The target was a bacterial protein annotated as a spermatogenesis-associated protein 20-like TRX domain-containing protein, and the sequence used may represent a single domain of it. The binder was an antibody Fv with a heavy chain (HC) and a light chain (LC), each numbered sequentially as shown. Nothing was measured in the laboratory; every structure and outcome below is a computational prediction.

Target sequence: MKIPNQLADSRSPYLLQHADNPVDWKTWSEPAFDEARDLDVPIFLSIGYSTCHWCHVMAHESFENEKIAAEMNDRFVNIKVDLEERPDVDRIYMAYVQSLTGSGGWPMSVWLTPDRKPFYGGTYFPLTTVAGG

Starting design: VH: EVQLQESGPSLVKPSQTLSLTCSVTGDSITNGAWSWIRKFPGNKLEYMGYISYSGTTYYHPSLKSRISITRDTSKNQHYLQLSSVTTEDTATYYCANHSLEYWGEGTLVTVSA VL: DIVLTQSPATLSVTPGDSVSLSCRASQSVITDLHWYQQKSHESPRLLIKYAKYLESGIPSRFSGSGSGTDFTLSINSVETEDFGMYFCQQSRSRPLTFGGGTKLEIK

The site had two parts. The HC mainly faced loops and short helices near the target's N-terminus, from I3 to D20, while the LC mainly faced an acidic helix running from E30 to L39. Binder residues are marked HC or LC, and unmarked residues belong to the target. Each variant was built on the baseline, the best design up to that point, and compared with it.

## Variant 1

Taken alone, HC H98->F was predicted to bind about as tightly as the baseline. The histidine, in CDR-H3, had packed on P4. Phenylalanine kept that contact, reached A8 and made a backbone hydrogen bond to D9. HC N97 also bonded to D9, but HC Y50 lost its bond to the I3 backbone, so gains and losses may have cancelled. The starting design remained the baseline.

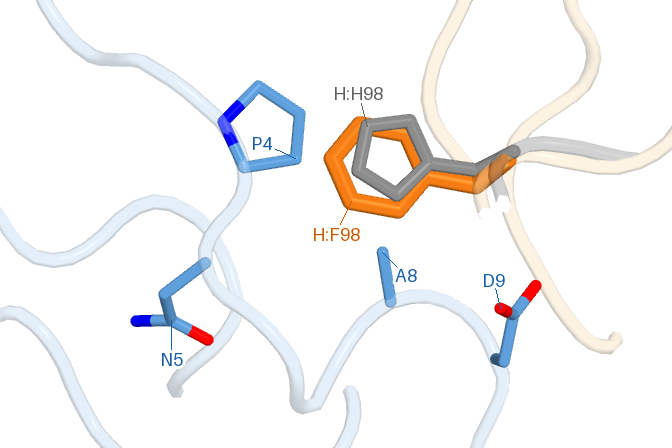
HC H98->F beside target P4, N5, A8 and D9, with the old side chain in gray, the new in orange and target residues in blue. Dashes in these pictures mark polar contacts in a single prediction; the discussion ignores those that don't recur across predictions.

## Variant 2

With HC D27->E/HC Y50->R/HC Y102->G, predicted binding worsened sharply. HC D27 had formed a salt bridge with R11, HC Y50 had packed on I3 and P4 and bonded to the I3 backbone, and HC Y102 had no steady contact. The variant could not be placed reliably on the target and was discarded. A charged arginine may have suited the nonpolar I3 and P4 poorly, although its effect was not isolated.

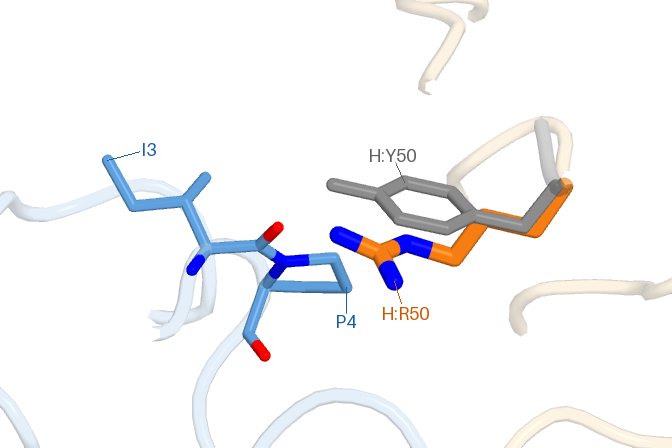
HC Y50->R near target I3 and P4, with the variant laid onto the earlier design's pose.

## Variant 3

HC D27->N/LC D32->E/LC Y53->W brought a large loss of predicted affinity. Asparagine removed the charge that had paired with R11, and glutamate lengthened an acidic side chain already close to E35. Tryptophan replaced a CDR-L2 tyrosine that packed on E30 and P31 and hydrogen-bonded to D34. No dependable binding geometry emerged to distinguish these effects, and none of the substitutions was kept.

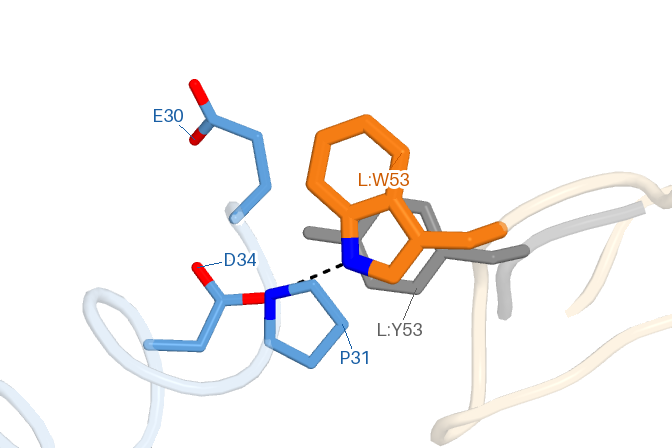
LC Y53->W beside target E30, P31 and D34.

## Variant 4

The HC H98->Y/LC T31->H/LC P95->L variant was expected to bind about as well as the baseline. The tyrosine packed on A8 and D9 and bonded to the backbone of P4, against which the histidine had packed. LC T31 had only grazed D38, whereas LC H31 packed on D34 and D38 and bonded to D38. LC position 95 made no steady contact in either form. Both HC Y50 and LC R94 lost their bonds to the I3 backbone, perhaps offsetting the gains, and the baseline stood.

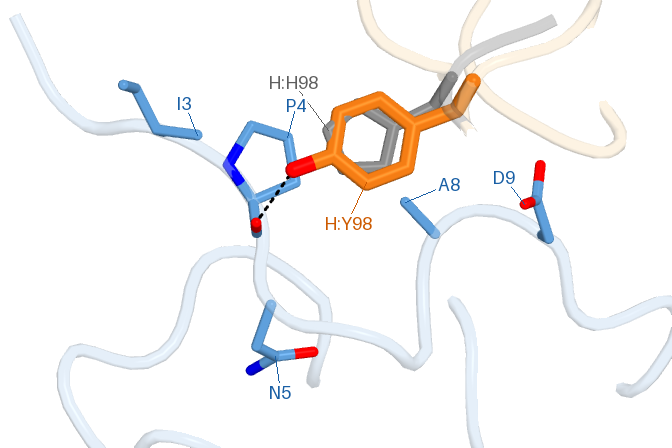
HC H98->Y among target I3, P4, N5, A8 and D9.

## Variant 5

Modelled binding weakened with HC Y50->H/HC Y102->F/LC Y50->F. HC H50 kept the bond to the I3 backbone and the packing on P4, but no longer packed on I3. LC F50 still lay against P31 but lacked the hydroxyl that had bonded to Q6. HC position 102 remained out of steady contact. Either loss could have outweighed a new contact between LC I30 and E35, and the variant was set aside.

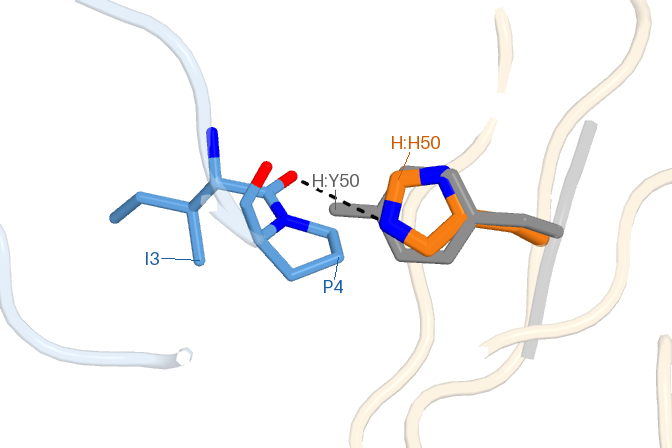
HC Y50->H beside target I3 and P4.

## Variant 6

On its own, LC I30->L caused a large drop in predicted affinity and was rejected. The isoleucine, in CDR-L1, had packed on L39, and with leucine the complex could no longer be modelled with confidence. Because the two side chains are isomers, the result suggested that shape mattered here. Branching next to the backbone may have helped isoleucine fit L39 or support its own loop.

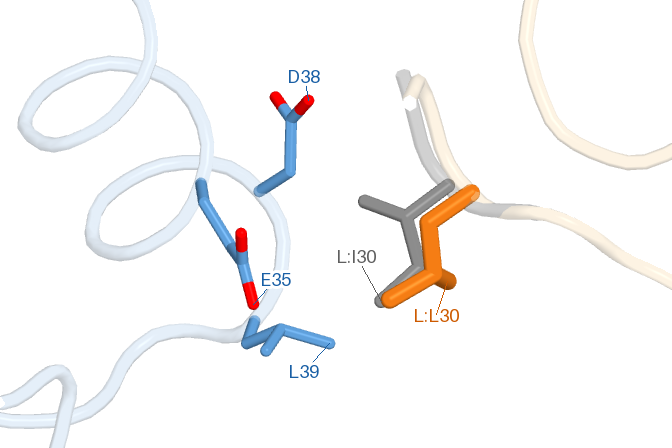
LC I30->L near target E35, D38 and L39.

## Variant 7

HC S52->R/HC Y53->E/LC K52->R was predicted to bind less tightly than the baseline. HC R52 replaced the serine's hydrogen bond to D20 with a salt bridge, packed on P4 and bonded to the L16 backbone. LC R52 extended the lysine's pairing with D34 to include D38. However, HC E53 kept only the packing on L16, losing the tyrosine's packing on Q17 and its bonds to the L16 and Q17 backbone. HC S54 also released D20. The added salt bridges apparently did not compensate, and the baseline was unchanged.

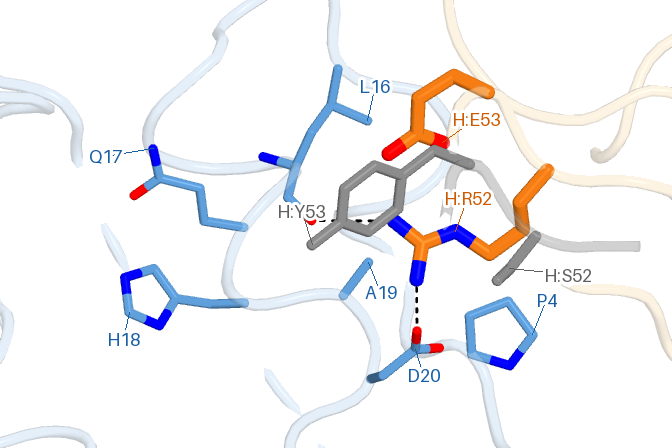
HC Y53->E and HC S52->R with target P4 and L16 through D20.

## Variant 8

With HC S52->N alone, predicted binding deteriorated greatly. The CDR-H2 serine had hydrogen-bonded to D20, and the asparagine variant found no reliable placement. Size was an incomplete explanation, since the larger arginine had been accommodated in variant 7. Asparagine may have offered neither the geometry of serine nor the reach and charge of arginine. Serine was retained.

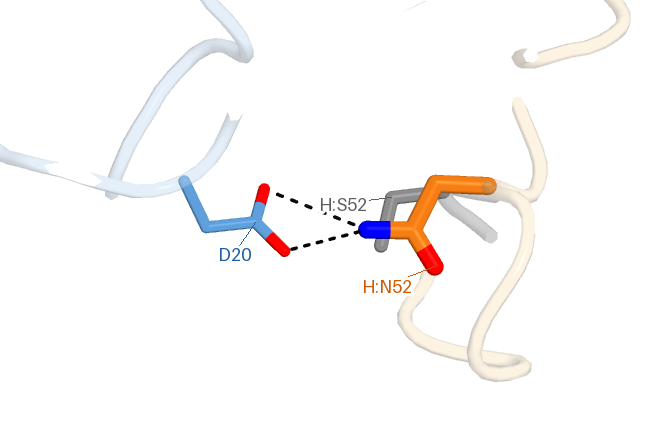
HC S52->N beside target D20.

## Variant 9

HC A33->S/HC H98->F/LC T31->R gave a gain in predicted affinity. HC A33 had only brushed P4 and A8, whereas serine hydrogen-bonded to the A8 backbone. HC F98 spread its packing from P4 to A8 and D9, with a backbone bond to D9. LC R31 turned a marginal contact into packing on D34 and D38 and a salt bridge with D38, complementing the acidic helix. Since the phenylalanine alone had been neutral, the gain probably required at least one of its partners. All three entered the new baseline.

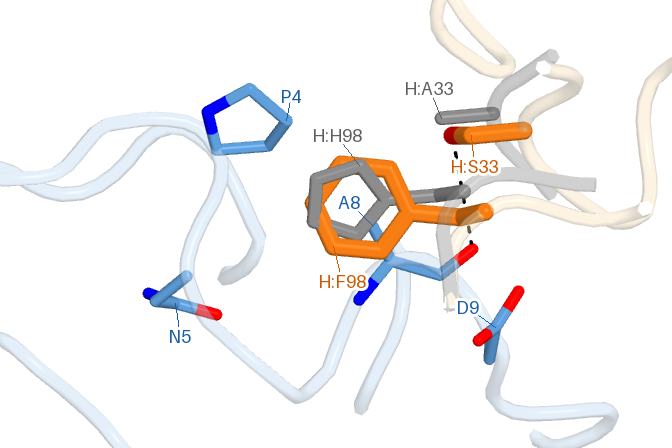
HC H98->F and HC A33->S with target P4, N5, A8 and D9.

## Variant 10

The HC S54->N/LC Y53->W/LC S91->T variant was expected to bind more weakly than this baseline. HC N54 lost the serine's hydrogen bond to D20, and LC T91 lost a faint contact with K2. LC W53 preserved the tyrosine's interactions and added packing on D34, while HC Y50 gained a bond to the K2 backbone. The missing bond to D20 was thus a plausible, though unproven, cause. The variant was dropped.

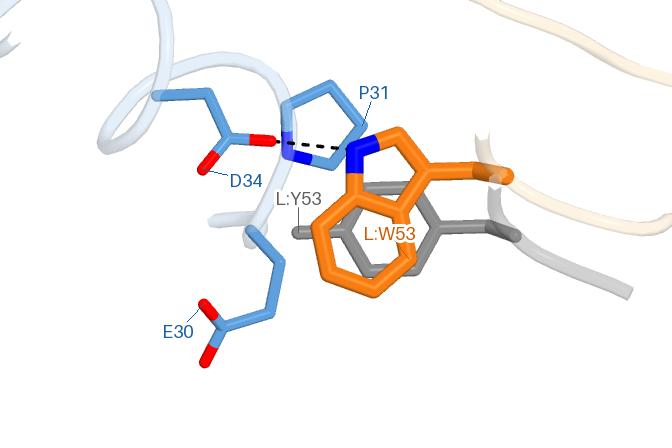
LC Y53->W against target E30, P31 and D34.

## Variant 11

Computed binding declined with HC Y53->L/HC N97->Y/HC F98->H. In the baseline, HC Y53 bonded to the L16 backbone and packed on L16, A19 and D20, but leucine kept only the packing on L16. HC Y97 exchanged a marginal contact with D9 for one with R11. HC H98 gave up the phenylalanine's packing and backbone bond, scarcely reaching D9, and HC S33 lost its backbone-to-backbone bond with A8. Reduced coverage at both aromatic positions probably contributed, and the baseline was kept.

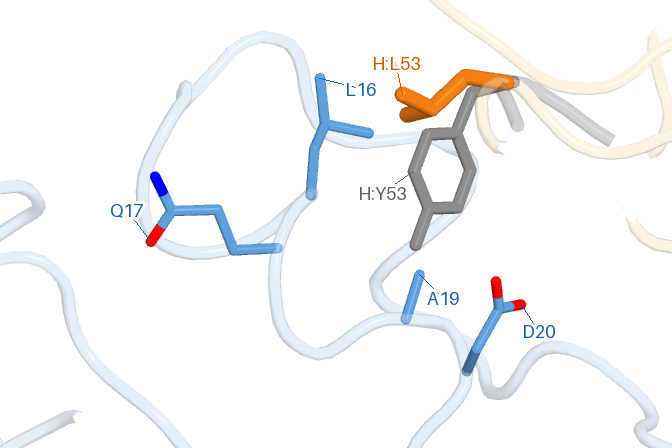
HC Y53->L near target L16, Q17, A19 and D20.

## Variant 12

HC T56->S left predicted affinity about level. The threonine had made no steady contact, and the serine only just reached D20. Removing a methyl group at the edge of the interface seemed to matter little, and threonine stayed.

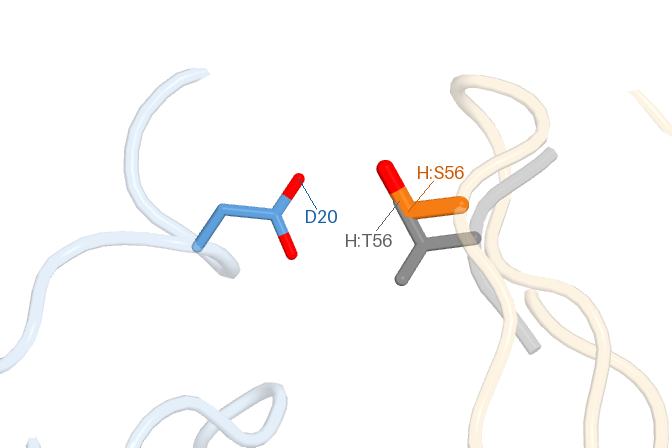
HC T56->S near target D20.

## Variant 13

HC Y102->F/LC R31->T/LC Y53->L was predicted to bind far less tightly than the baseline, and yielded no convincing complex. HC Y102 had no steady contact to lose. The LC substitutions, however, removed both the arginine that paired with D38 and the ring that covered E30 and P31 and bonded to D34. Weakening two holds on the same helix may have been too much, and the variant was abandoned.

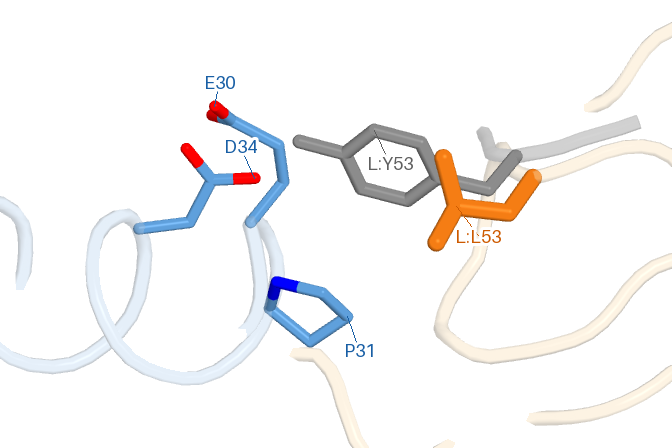
LC Y53->L beside target E30, P31 and D34.

## Variant 14

Predicted binding improved with HC Y50->L alone. Leucine kept the packing on P4 but gave up the tyrosine's bond to the I3 backbone, while LC R94 gained a bond to the P4 backbone. Backbone bonds from HC S33 to A8, and from HC F98 and HC S99 to D9, also disappeared, so the contacts did not readily explain the gain. A compact, nonpolar side chain may simply have fitted the proline better. This became the baseline.

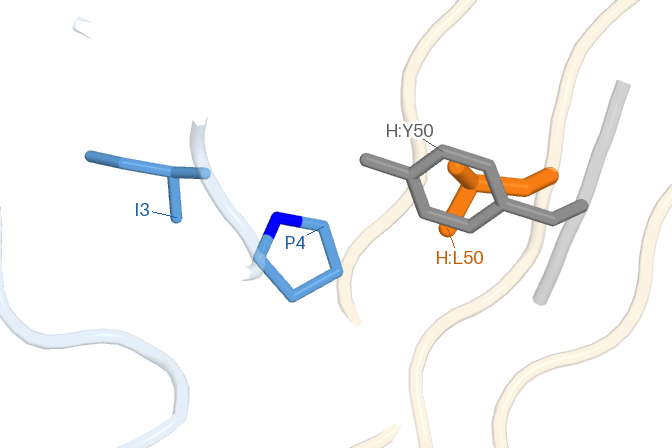
HC Y50->L beside target I3 and P4.

## Variant 15

HC N31->S/HC G32->V/LC S93->T raised predicted affinity. None of these positions made a substantial contact before or after: HC position 31 shifted from near S10 and L16 toward D9, HC position 32 shifted from A8 toward L16, and LC position 93 had no steady partner. Elsewhere, HC S33 gained a bond to the A8 backbone, HC T56 bonded to D20 and LC R94 packed on K2, although HC F98 left P4. The benefit was probably indirect, perhaps from valine restricting a loop that glycine had left flexible. All three were kept.

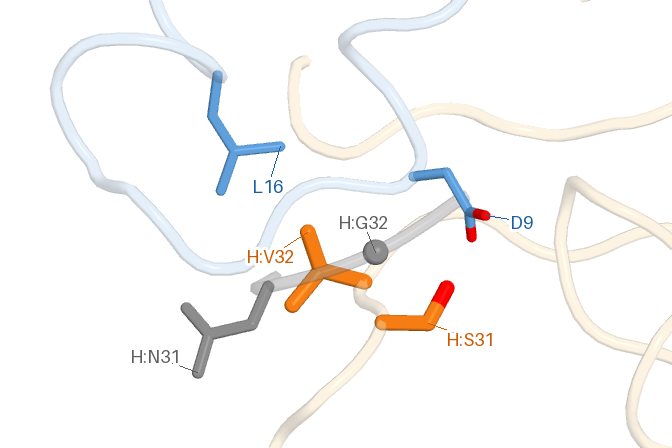
HC N31->S and HC G32->V near target D9 and L16, with the old binder laid onto the new pose.

## The final design

Variant 15 was the best design overall, combining its substitutions with those of variants 9 and 14. Its interface was modelled with confidence, and its predicted binding was far stronger than that of the starting design.

Final design: VH: EVQLQESGPSLVKPSQTLSLTCSVTGDSITSVSWSWIRKFPGNKLEYMGLISYSGTTYYHPSLKSRISITRDTSKNQHYLQLSSVTTEDTATYYCANFSLEYWGEGTLVTVSA VL: DIVLTQSPATLSVTPGDSVSLSCRASQSVIRDLHWYQQKSHESPRLLIKYAKYLESGIPSRFSGSGSGTDFTLSINSVETEDFGMYFCQQSRTRPLTFGGGTKLEIK

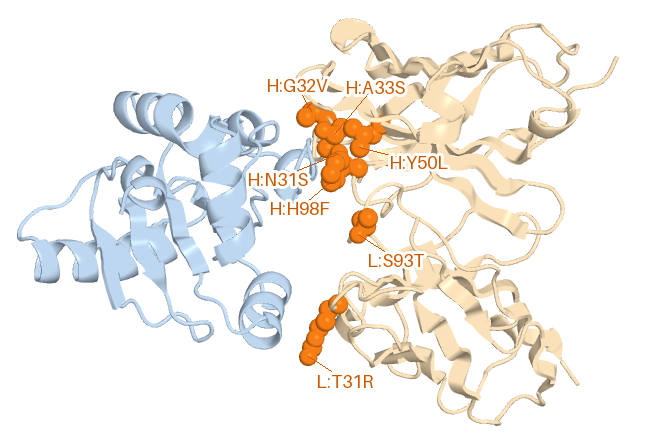
The final complex, with the target in pale blue, the binder in pale orange and side chains that differ from the start as orange spheres.

On the N-terminal part of the site, the predictions favored nonpolar packing bordered by small hydroxyl groups. HC L50 lay on P4, HC F98 on Q6, A8 and D9, and HC Y53 on L16. HC S33 bonded to the A8 backbone, HC S99 to D9, and HC S54 and HC T56 to D20, while LC R94 held the backbone of I3 and P4.

On the acidic helix, they favored positive charges and aromatic rings. LC R31, LC K52 and LC R92 paired with the carboxylates of D34, E35 and D38, LC Y50 and LC Y53 covered P31, and LC I30 packed on L39.

The clearest changes to avoid were LC I30->L and HC S52->N, each conservative in appearance yet severely damaging to predicted binding on its own. With less certainty, because they were tested only in combinations, the predictions also disfavored removing the ring from HC Y53 or LC Y53, or the hydroxyl from HC S54.